Substitutions in a minibinder against a gammaproteobacterial cyclic nucleotide-binding domain-containing protein

The starting design is a 90-residue helical minibinder that lays its first and third helices against a cyclic nucleotide-binding domain-containing protein from Gammaproteobacteria. Every structure and outcome described here comes from computation, and no binding has been measured.

Target sequence, possibly one domain of the protein: NIIKTKKPIQKVQTLFKAGHELKSLYAILSGTIKSYTITEQGDEQITGFHLAGDLVGFDAIGTGLHPSFAQALETSMVCEIPFETLDDLSGKMPNMRKQ

Starting design: QSLEEKIINLLRALIKFKRRINKIKKSDLSEEERERQILIILRELEEEARKALEDDPDDDDEELKAVLRIIARAMIRHVKKELKEIKEQQ

Computed backbone of the complex, before any changes:
Amino acid sequence: NIIKTKKPIQKVQTLFKAGHELKSLYAILSGTIKSYTITEQGDEQITGFHLAGDLVGFDAIGTGLHPSFAQALETSMVCEIPFETLDDLSGKMPNMRKQ
Amino acid sequence: QSLEEKIINLLRALIKFKRRINKIKKSDLSEEERERQILIILRELEEEARKALEDDPDDDDEELKAVLRIIARAMIRHVKKELKEIKEQQ
């Protein structure tokens, strides 16, 4: 299976970090995810809260890099969808999925 | 078509449409032409999402069904957000 359902994320674990490469999209099945940036002074600036029913990681599609951190505020369950799987048929690995 | 394939294809549509809209927003087109092209794309995206929500697959993988619905609803939320931004520019 390509899609990884029921992936547990522990409190304070990060799904992705600002400036890091887009590797996966995440559908939130339960729990709460905080998104935020860090200023040059080291302060967190919250950009959103994401609950069950939200899709996160999508903000990196244009640049290929996440503009923010995403961190679990409580034990959460997510479905992880590797972006390589989504993007391969659009141009990078056309032979794998054309059939 | 499996539930996993449906999820992948719906996400590919969402990614493709987001990229198309972003390119139009950064184009040299007139505001009226940008708006017209974005509205066409948003209608296509909404149709894809509603088809996914109306599909009631005879499959007992409740988690993949939940993921499919999450994605389809996220697409509809994205359409509503883009439509609101267009209205606020008028």

On binder helix 1, Glu4 and Ile7 meet the target's N-terminal loop. Ile8, Leu11, Leu14, Ile15 and Lys18 cover a hydrophobic surface that includes target Phe58, Ile61, Ile81, Phe83 and Leu86. On helix 3, Val67, Ile70 and Ala74 lie across the target's strands. Binder Arg19, Glu63 and Arg77 form salt bridges with target Asp87, Lys6 and Asp54, respectively. Each mutant is made from, and compared with, the template, meaning the best design so far.

(1) Glu4→Arg, in helix 1, is predicted to be neutral. The glutamate touches target Ile2 and Ile3 and hydrogen-bonds to their backbone, whereas arginine keeps only a contact with Ile3. These hydrogen bonds at the edge of the site therefore seem dispensable. The starting design remains the template.

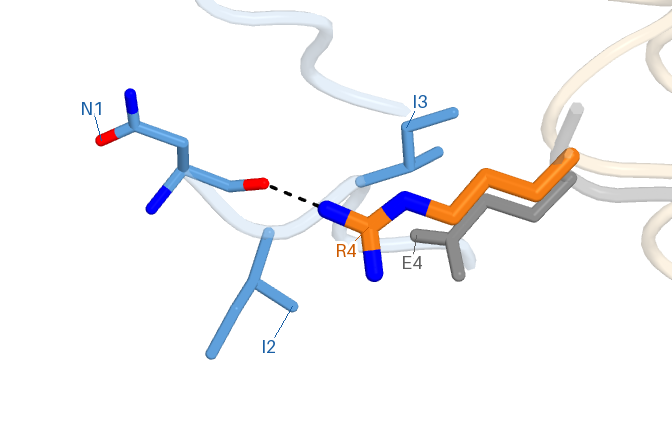
Glu4→Arg beside target Asn1, Ile2 and Ile3, with the old side chain gray, the new one orange and target residues blue. Only one of the repeated predictions is pictured each time, with dashes for its possible hydrogen bonds; a bond that most other predictions lack is treated as absent in the text.

(2) Ile70→Trp, in helix 3, is predicted to be strongly deleterious. Isoleucine rests on target Ala27 and Gly53. Tryptophan keeps Gly53 but trades Ala27 for Leu29 and Ala52, and binder Lys18 loses target Ile61. The indole is probably too bulky where the helix runs close to the target's strands, and it is discarded.

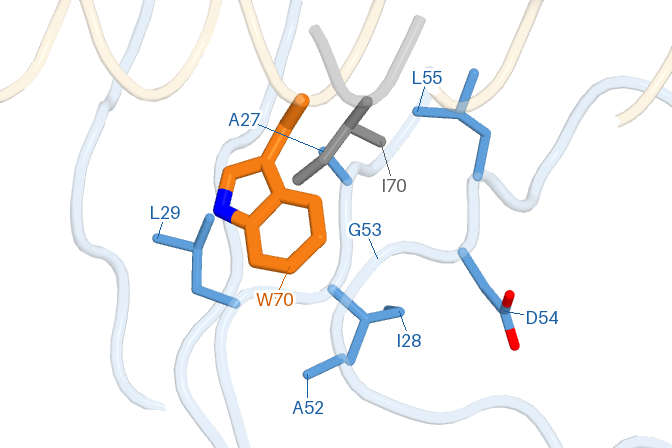
Ile70→Trp with target Ala27, Leu29, Ala52 and Gly53.

(3) For Leu11→Glu, in helix 1, the predicted effect is deleterious. Leucine lies against target Ile81 and Leu86, while glutamate meets Ile81 and Phe83. The binder shifts: its Ile71 reaches target Leu55 and Ile81, but its Glu4 loses the backbone hydrogen bonds. The cost of burying a carboxylate among hydrophobic residues is a likely cause. Leu11 stays.

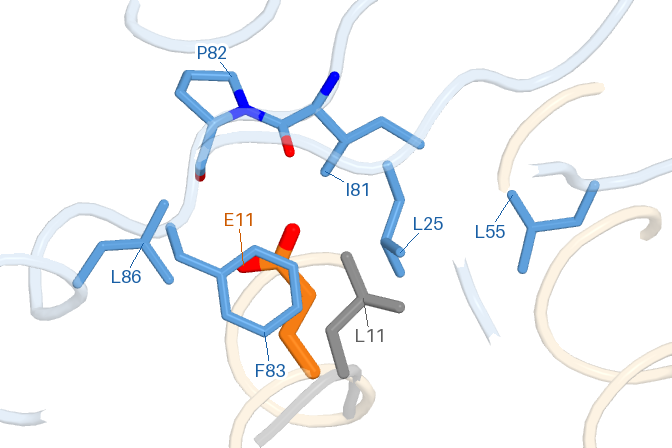
Leu11→Glu among target Ile81, Phe83 and Leu86.

(4) Arg19→Phe, further along helix 1, is predicted to be neutral. The ring keeps target Ile61 and adds Gly62, Lys92 and Met93, but gives up the salt bridge to Asp87. Binder Arg12 meanwhile pairs with target Asp88 and loses a backbone hydrogen bond to Leu86. Gains and losses may cancel, and the template is unchanged.

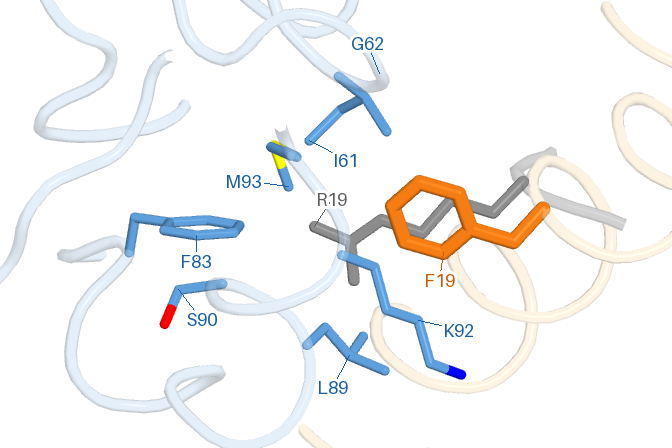
Arg19→Phe with target Ile61, Gly62, Lys92 and Met93.

(5) Lys18→Phe in helix 1 and Glu63→Asp in helix 3 are together predicted to be beneficial. Phe18 touches target Phe58 and Ile61, as lysine does, but offers them an uncharged ring that plausibly suits them better. Asp63 keeps contact with target Lys6 and adds Thr5, without the salt bridge in this model. Elsewhere, binder Ile15 gains target Phe58, while binder Arg19 and Ala74 lose target Asp87 and Leu55, respectively. Neither substitution can be credited alone, and both enter the template.

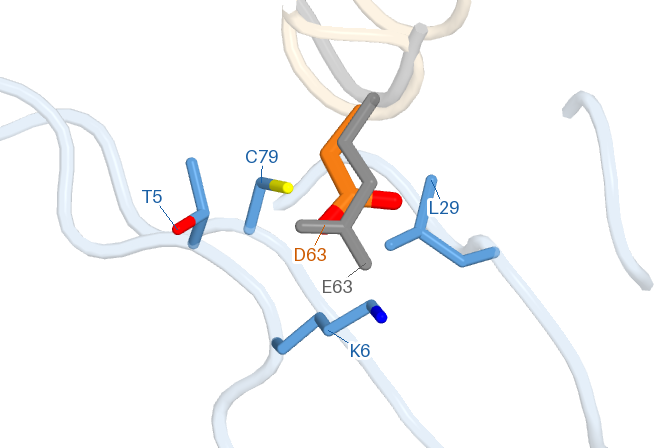
Glu63→Asp near target Thr5, Lys6 and Leu29.

(6) Ile71→Val, in helix 3, is predicted to be beneficial. Neither side chain makes a persistent contact with the target. Binder Ala74 regains target Leu55, and binder Arg19 loses target Ile61. The smaller residue may let helix 3 settle differently, though the contacts do not establish this. Val71 is carried forward.

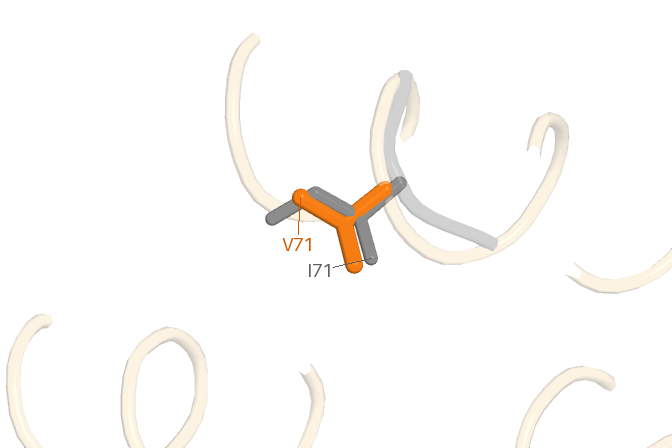
Ile71→Val, with no target residue near enough to draw.

(7) The pair Ile8→Phe in helix 1 and His78→Asn in helix 3 is predicted to be deleterious. Phe8 keeps the isoleucine's partners, target Ile2 and Leu86, and adds Ile3, Ile81 and Thr85. Position 78 has no lasting target contact in either form. The wider contacts do not explain the result, which could stem from crowding by the ring or from the loss of histidine. Neither substitution is kept.

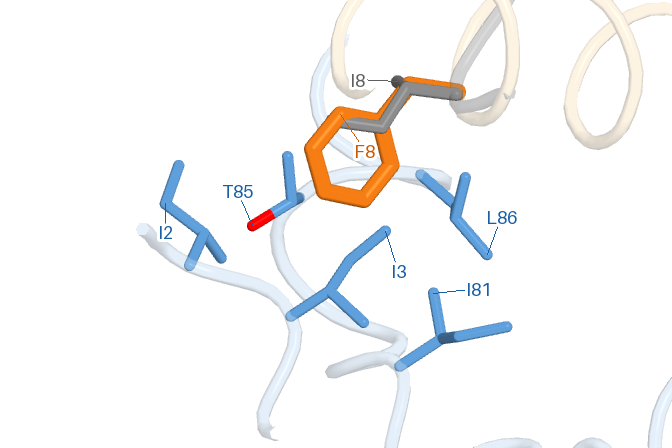
Ile8→Phe among target Ile2, Ile3, Ile81, Thr85 and Leu86.

(8) With Leu14→Phe, in helix 1, the predicted effect is beneficial. Both residues touch target Phe58, and the other contacts are unchanged. An aromatic ring presumably fits against that phenylalanine more fully than leucine does. This mutant becomes the template.

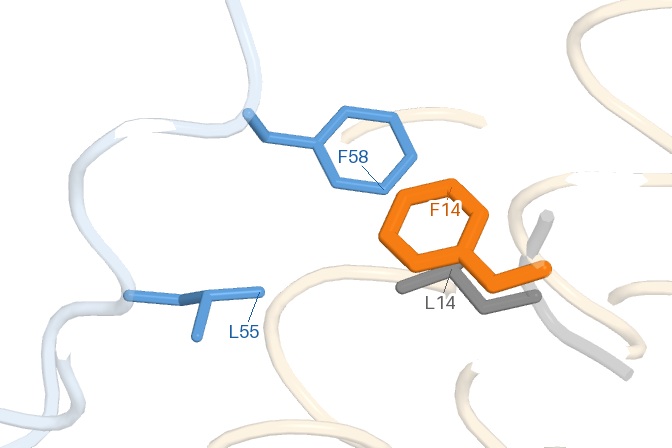
Leu14→Phe beside target Leu55 and Phe58.

(9) Glu48→Gln, in helix 2, is predicted to be neutral. Neither residue engages the target consistently, so the charge here appears to matter little. The template keeps Glu48.

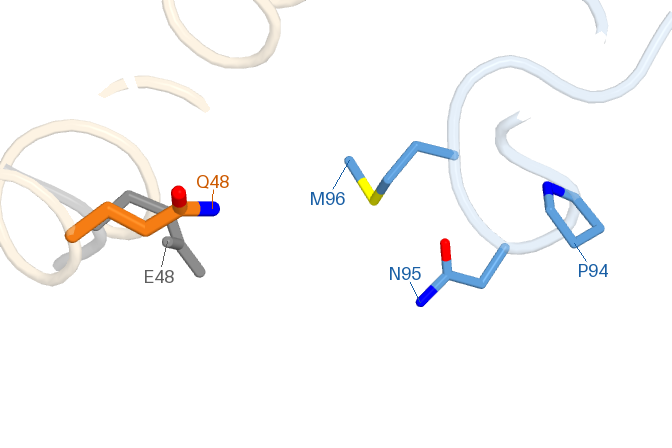
Glu48→Gln with target Pro94, Asn95 and Met96.

(10) Phe18→Trp yields a neutral prediction. The indole meets the same target residues, Phe58 and Ile61. Small rearrangements follow: binder Phe14 gains target Leu55, for example, while binder Ile15 loses target Phe58. There seems to be room for a larger ring but no advantage in it, and Phe18 is retained.

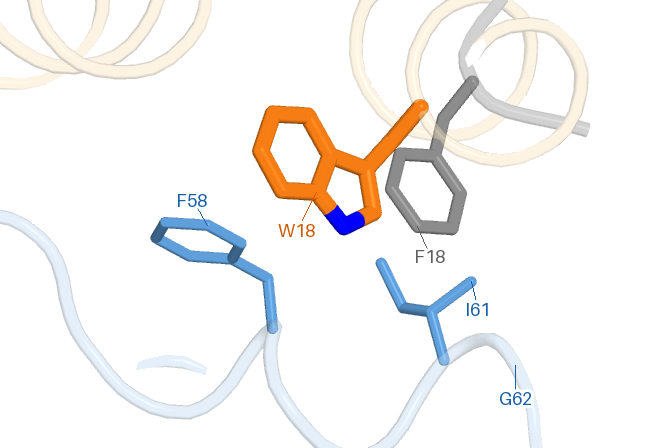
Phe18→Trp with target Phe58, Ile61 and Gly62.

(11) Phe14→Tyr, combined with Ala66→Ser in helix 3, is predicted to be neutral. Tyrosine preserves the contact with target Phe58, consistent with a preference for an aromatic ring here. Serine, like alanine, only grazes target Leu29. Both added hydroxyls appear tolerated, but neither is adopted.

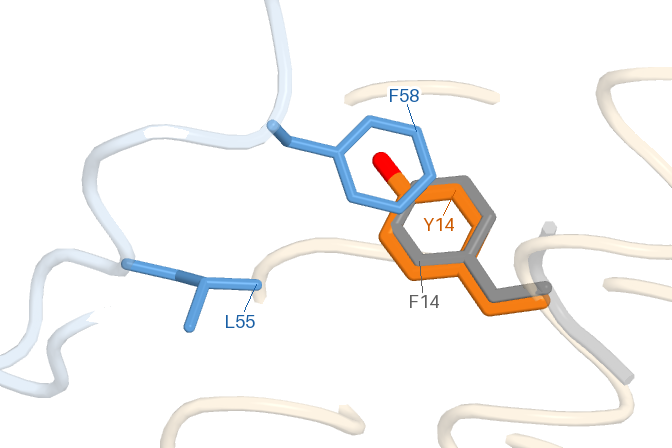
Phe14→Tyr beside target Leu55 and Phe58.

(12) The charge reversal Lys16→Glu is predicted to be neutral. Although it lies in helix 1, this position holds no stable contact with the target before or after, which probably explains its tolerance. The template stands.

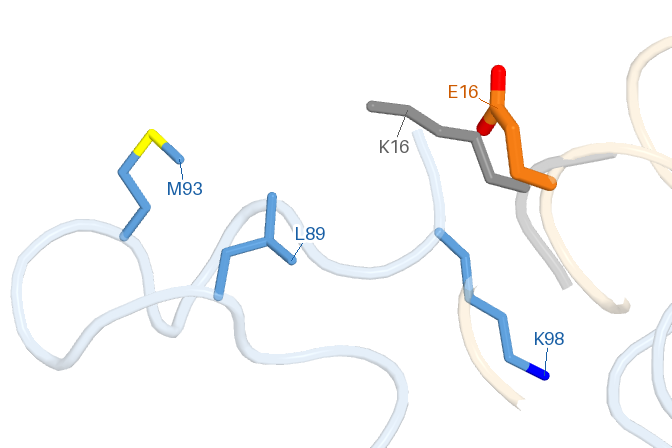
Lys16→Glu with target Leu89, Met93 and Lys98.

(13) For Leu45→Ile, in helix 2, the prediction is neutral. Both side chains lie away from the target, and the binder seems to accommodate either isomer. Leu45 is kept.

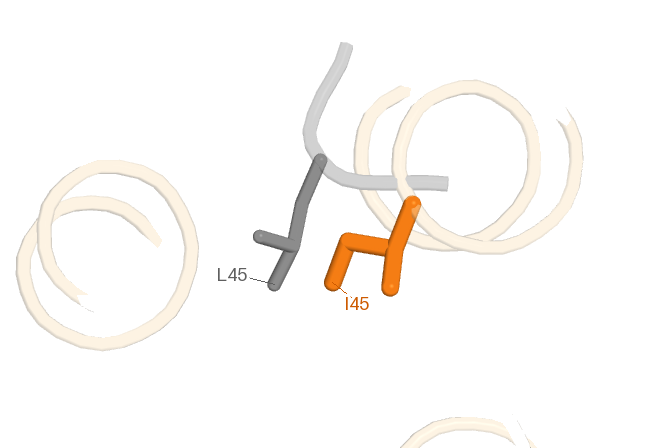
Leu45→Ile, with no target residue within drawing range.

(14) Glu48→Ile in helix 2 and Arg77→Lys in helix 3 are jointly predicted to be neutral. Position 48 stays out of the interface. Lysine fails to maintain the arginine's salt bridge with target Asp54 and finds no other regular partner. Unless Ile48 compensates, that bridge contributes little. The pair is not carried forward.

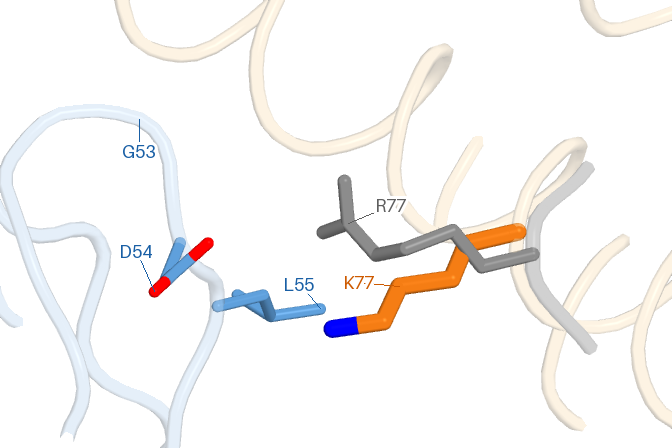
Arg77→Lys near target Gly53, Asp54 and Leu55.

(15) Ile15→Ala in helix 1, with Ile70→Lys in helix 3, is predicted to be strongly deleterious. In the template, Ile15 touches target Phe58, Ile61, Phe83 and Leu86, and Ile70 covers target Ala27, Gly53, Asp54 and Leu55. The mutant cannot be placed reliably on the target, so its contacts are unknown. Alanine could leave a cavity and lysine could bury a charge, but the two effects cannot be separated. Both isoleucines stay.

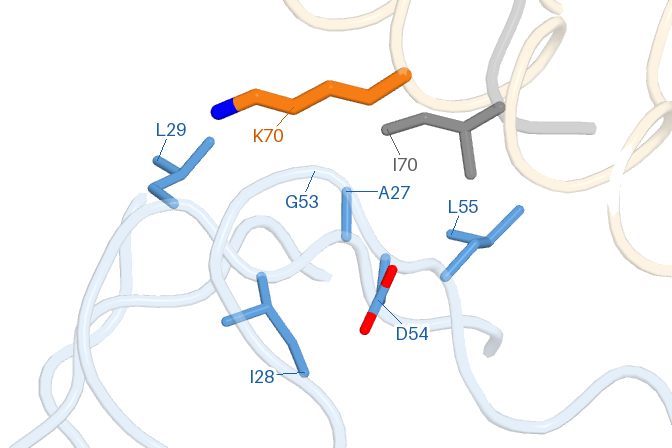
Ile70→Lys with target Ala27, Gly53, Asp54 and Leu55.

(16) Ile15→Lys, made alone, is predicted to be strongly deleterious. Lysine hydrogen-bonds to the backbone of target Phe83 and forms a salt bridge with Asp87, but leaves Phe58, Ile61 and Leu86. The binder moves, and its Leu11 loses target Ile81 and Leu86. The new polar bonds apparently cannot replace the hydrophobic filling of this pocket, and the mutant is set aside.

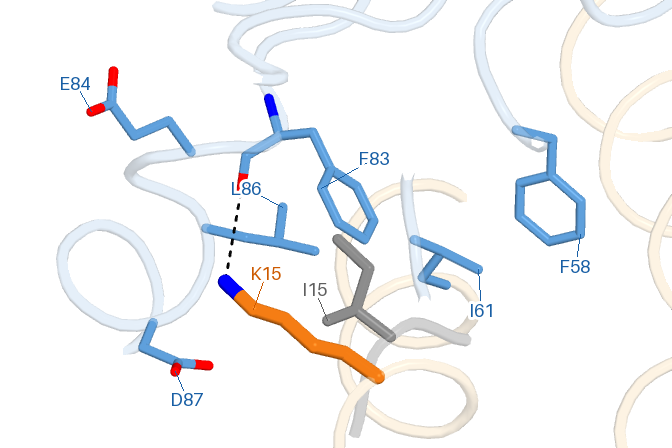
Ile15→Lys among target Phe58, Ile61, Phe83, Leu86 and Asp87.

(17) The predicted effect of Arg20→Pro, in helix 1, is strongly deleterious. Neither residue has a sustained target contact, but neighbouring binder Arg19 loses its salt bridge to target Asp87, which is present again in this template. Proline lacks a backbone amide hydrogen and probably distorts the helix that carries much of the interface. It is not adopted.

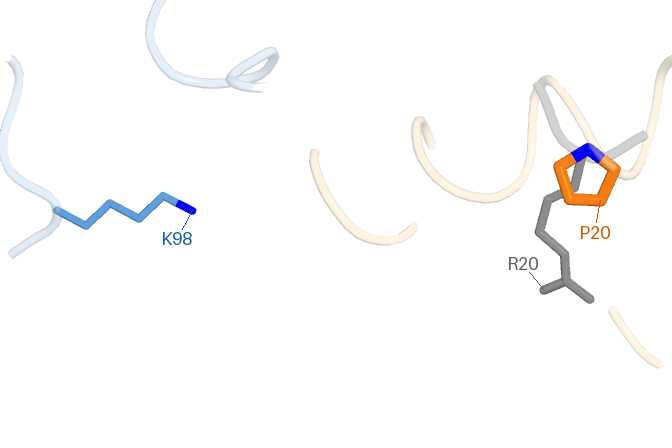
Arg20→Pro with target Lys98.

(18) Ile7→Leu, near the start of helix 1, is predicted to be strongly deleterious. Both isomers touch target Ile3, but in the mutant binder Glu4 and Ile8 lose side-on contact with target Ile2, and binder Asp63 loses target Thr5. Altered branching may disturb the seating of the target's N-terminal loop, although these modest losses hardly account for so large an effect. Ile7 remains.

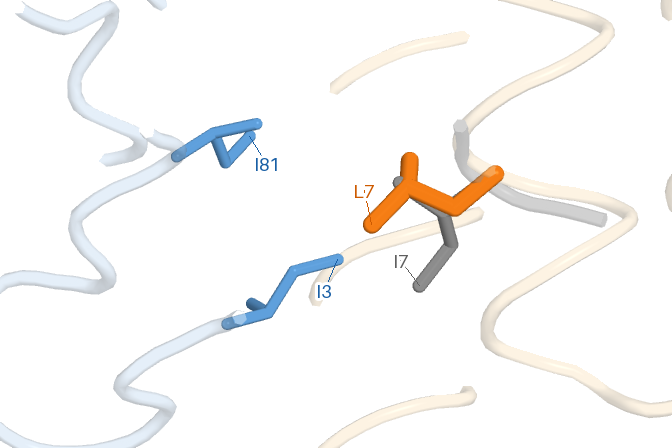
Ile7→Leu beside target Ile3 and Ile81.

(19) Arg20→Glu is predicted to be neutral. Like arginine, glutamate makes no regular contact with the target and is compatible with a helix. This suggests that the proline in mutant 17 acts through the backbone, not through loss of the positive charge. The template is unchanged.

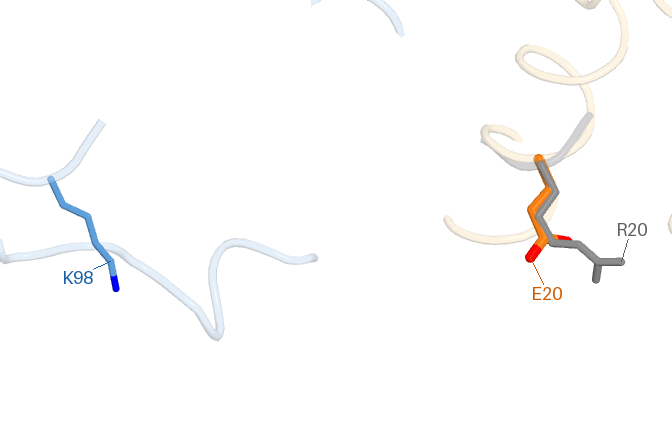
Arg20→Glu with target Lys98.

The best design overall is mutant 8, which carries Leu14→Phe, Lys18→Phe, Glu63→Asp and Ile71→Val. It is predicted to be a large improvement on the starting design, and its interface is modelled with confidence. In that model, binder Asp63 does form a salt bridge with target Lys6.

Final design: QSLEEKIINLLRAFIKFFRRINKIKKSDLSEEERERQILIILRELEEEARKALEDDPDDDDEDLKAVLRIVARAMIRHVKKELKEIKEQQ

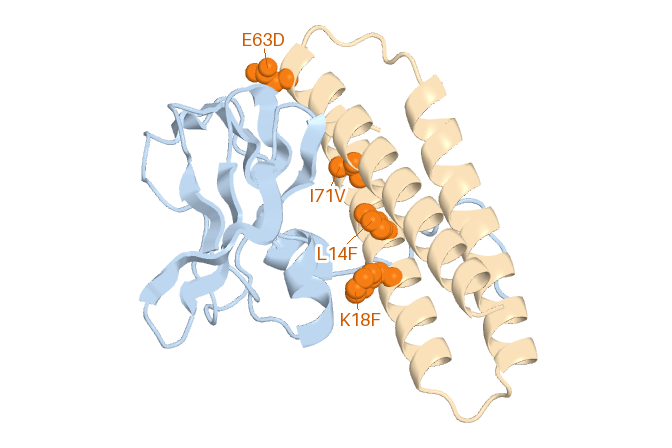
The final complex, with the target pale blue, the binder pale orange and side chains that differ from the start as orange spheres.

For this target, the predictions favor a well-fitted hydrophobic face on helix 1. Binder Leu11 against target Ile81 and Leu86, and binder Ile15 among target Phe58, Ile61, Phe83 and Leu86, are best kept aliphatic and uncharged. Beside target Phe58, an aromatic ring is favored at binder position 14 and probably at 18, where the gain is shared with Asp63. Rings larger than phenylalanine show no further benefit. Against the target's N-terminal loop, binder position 7 prefers isoleucine to leucine, and there is no support for enlarging Ile8. On helix 3, the predictions favor a medium-sized aliphatic residue such as Ile70 over the target's strands, with valine next to it at 71.

The polar contacts of binder Glu4, Arg19 and Arg77 appear replaceable, and binder positions 16, 20 and 48 tolerate changes of charge. The features to avoid, according to the predictions, are charges in the hydrophobic centre of the interface, a bulky ring at position 70 and proline within helix 1.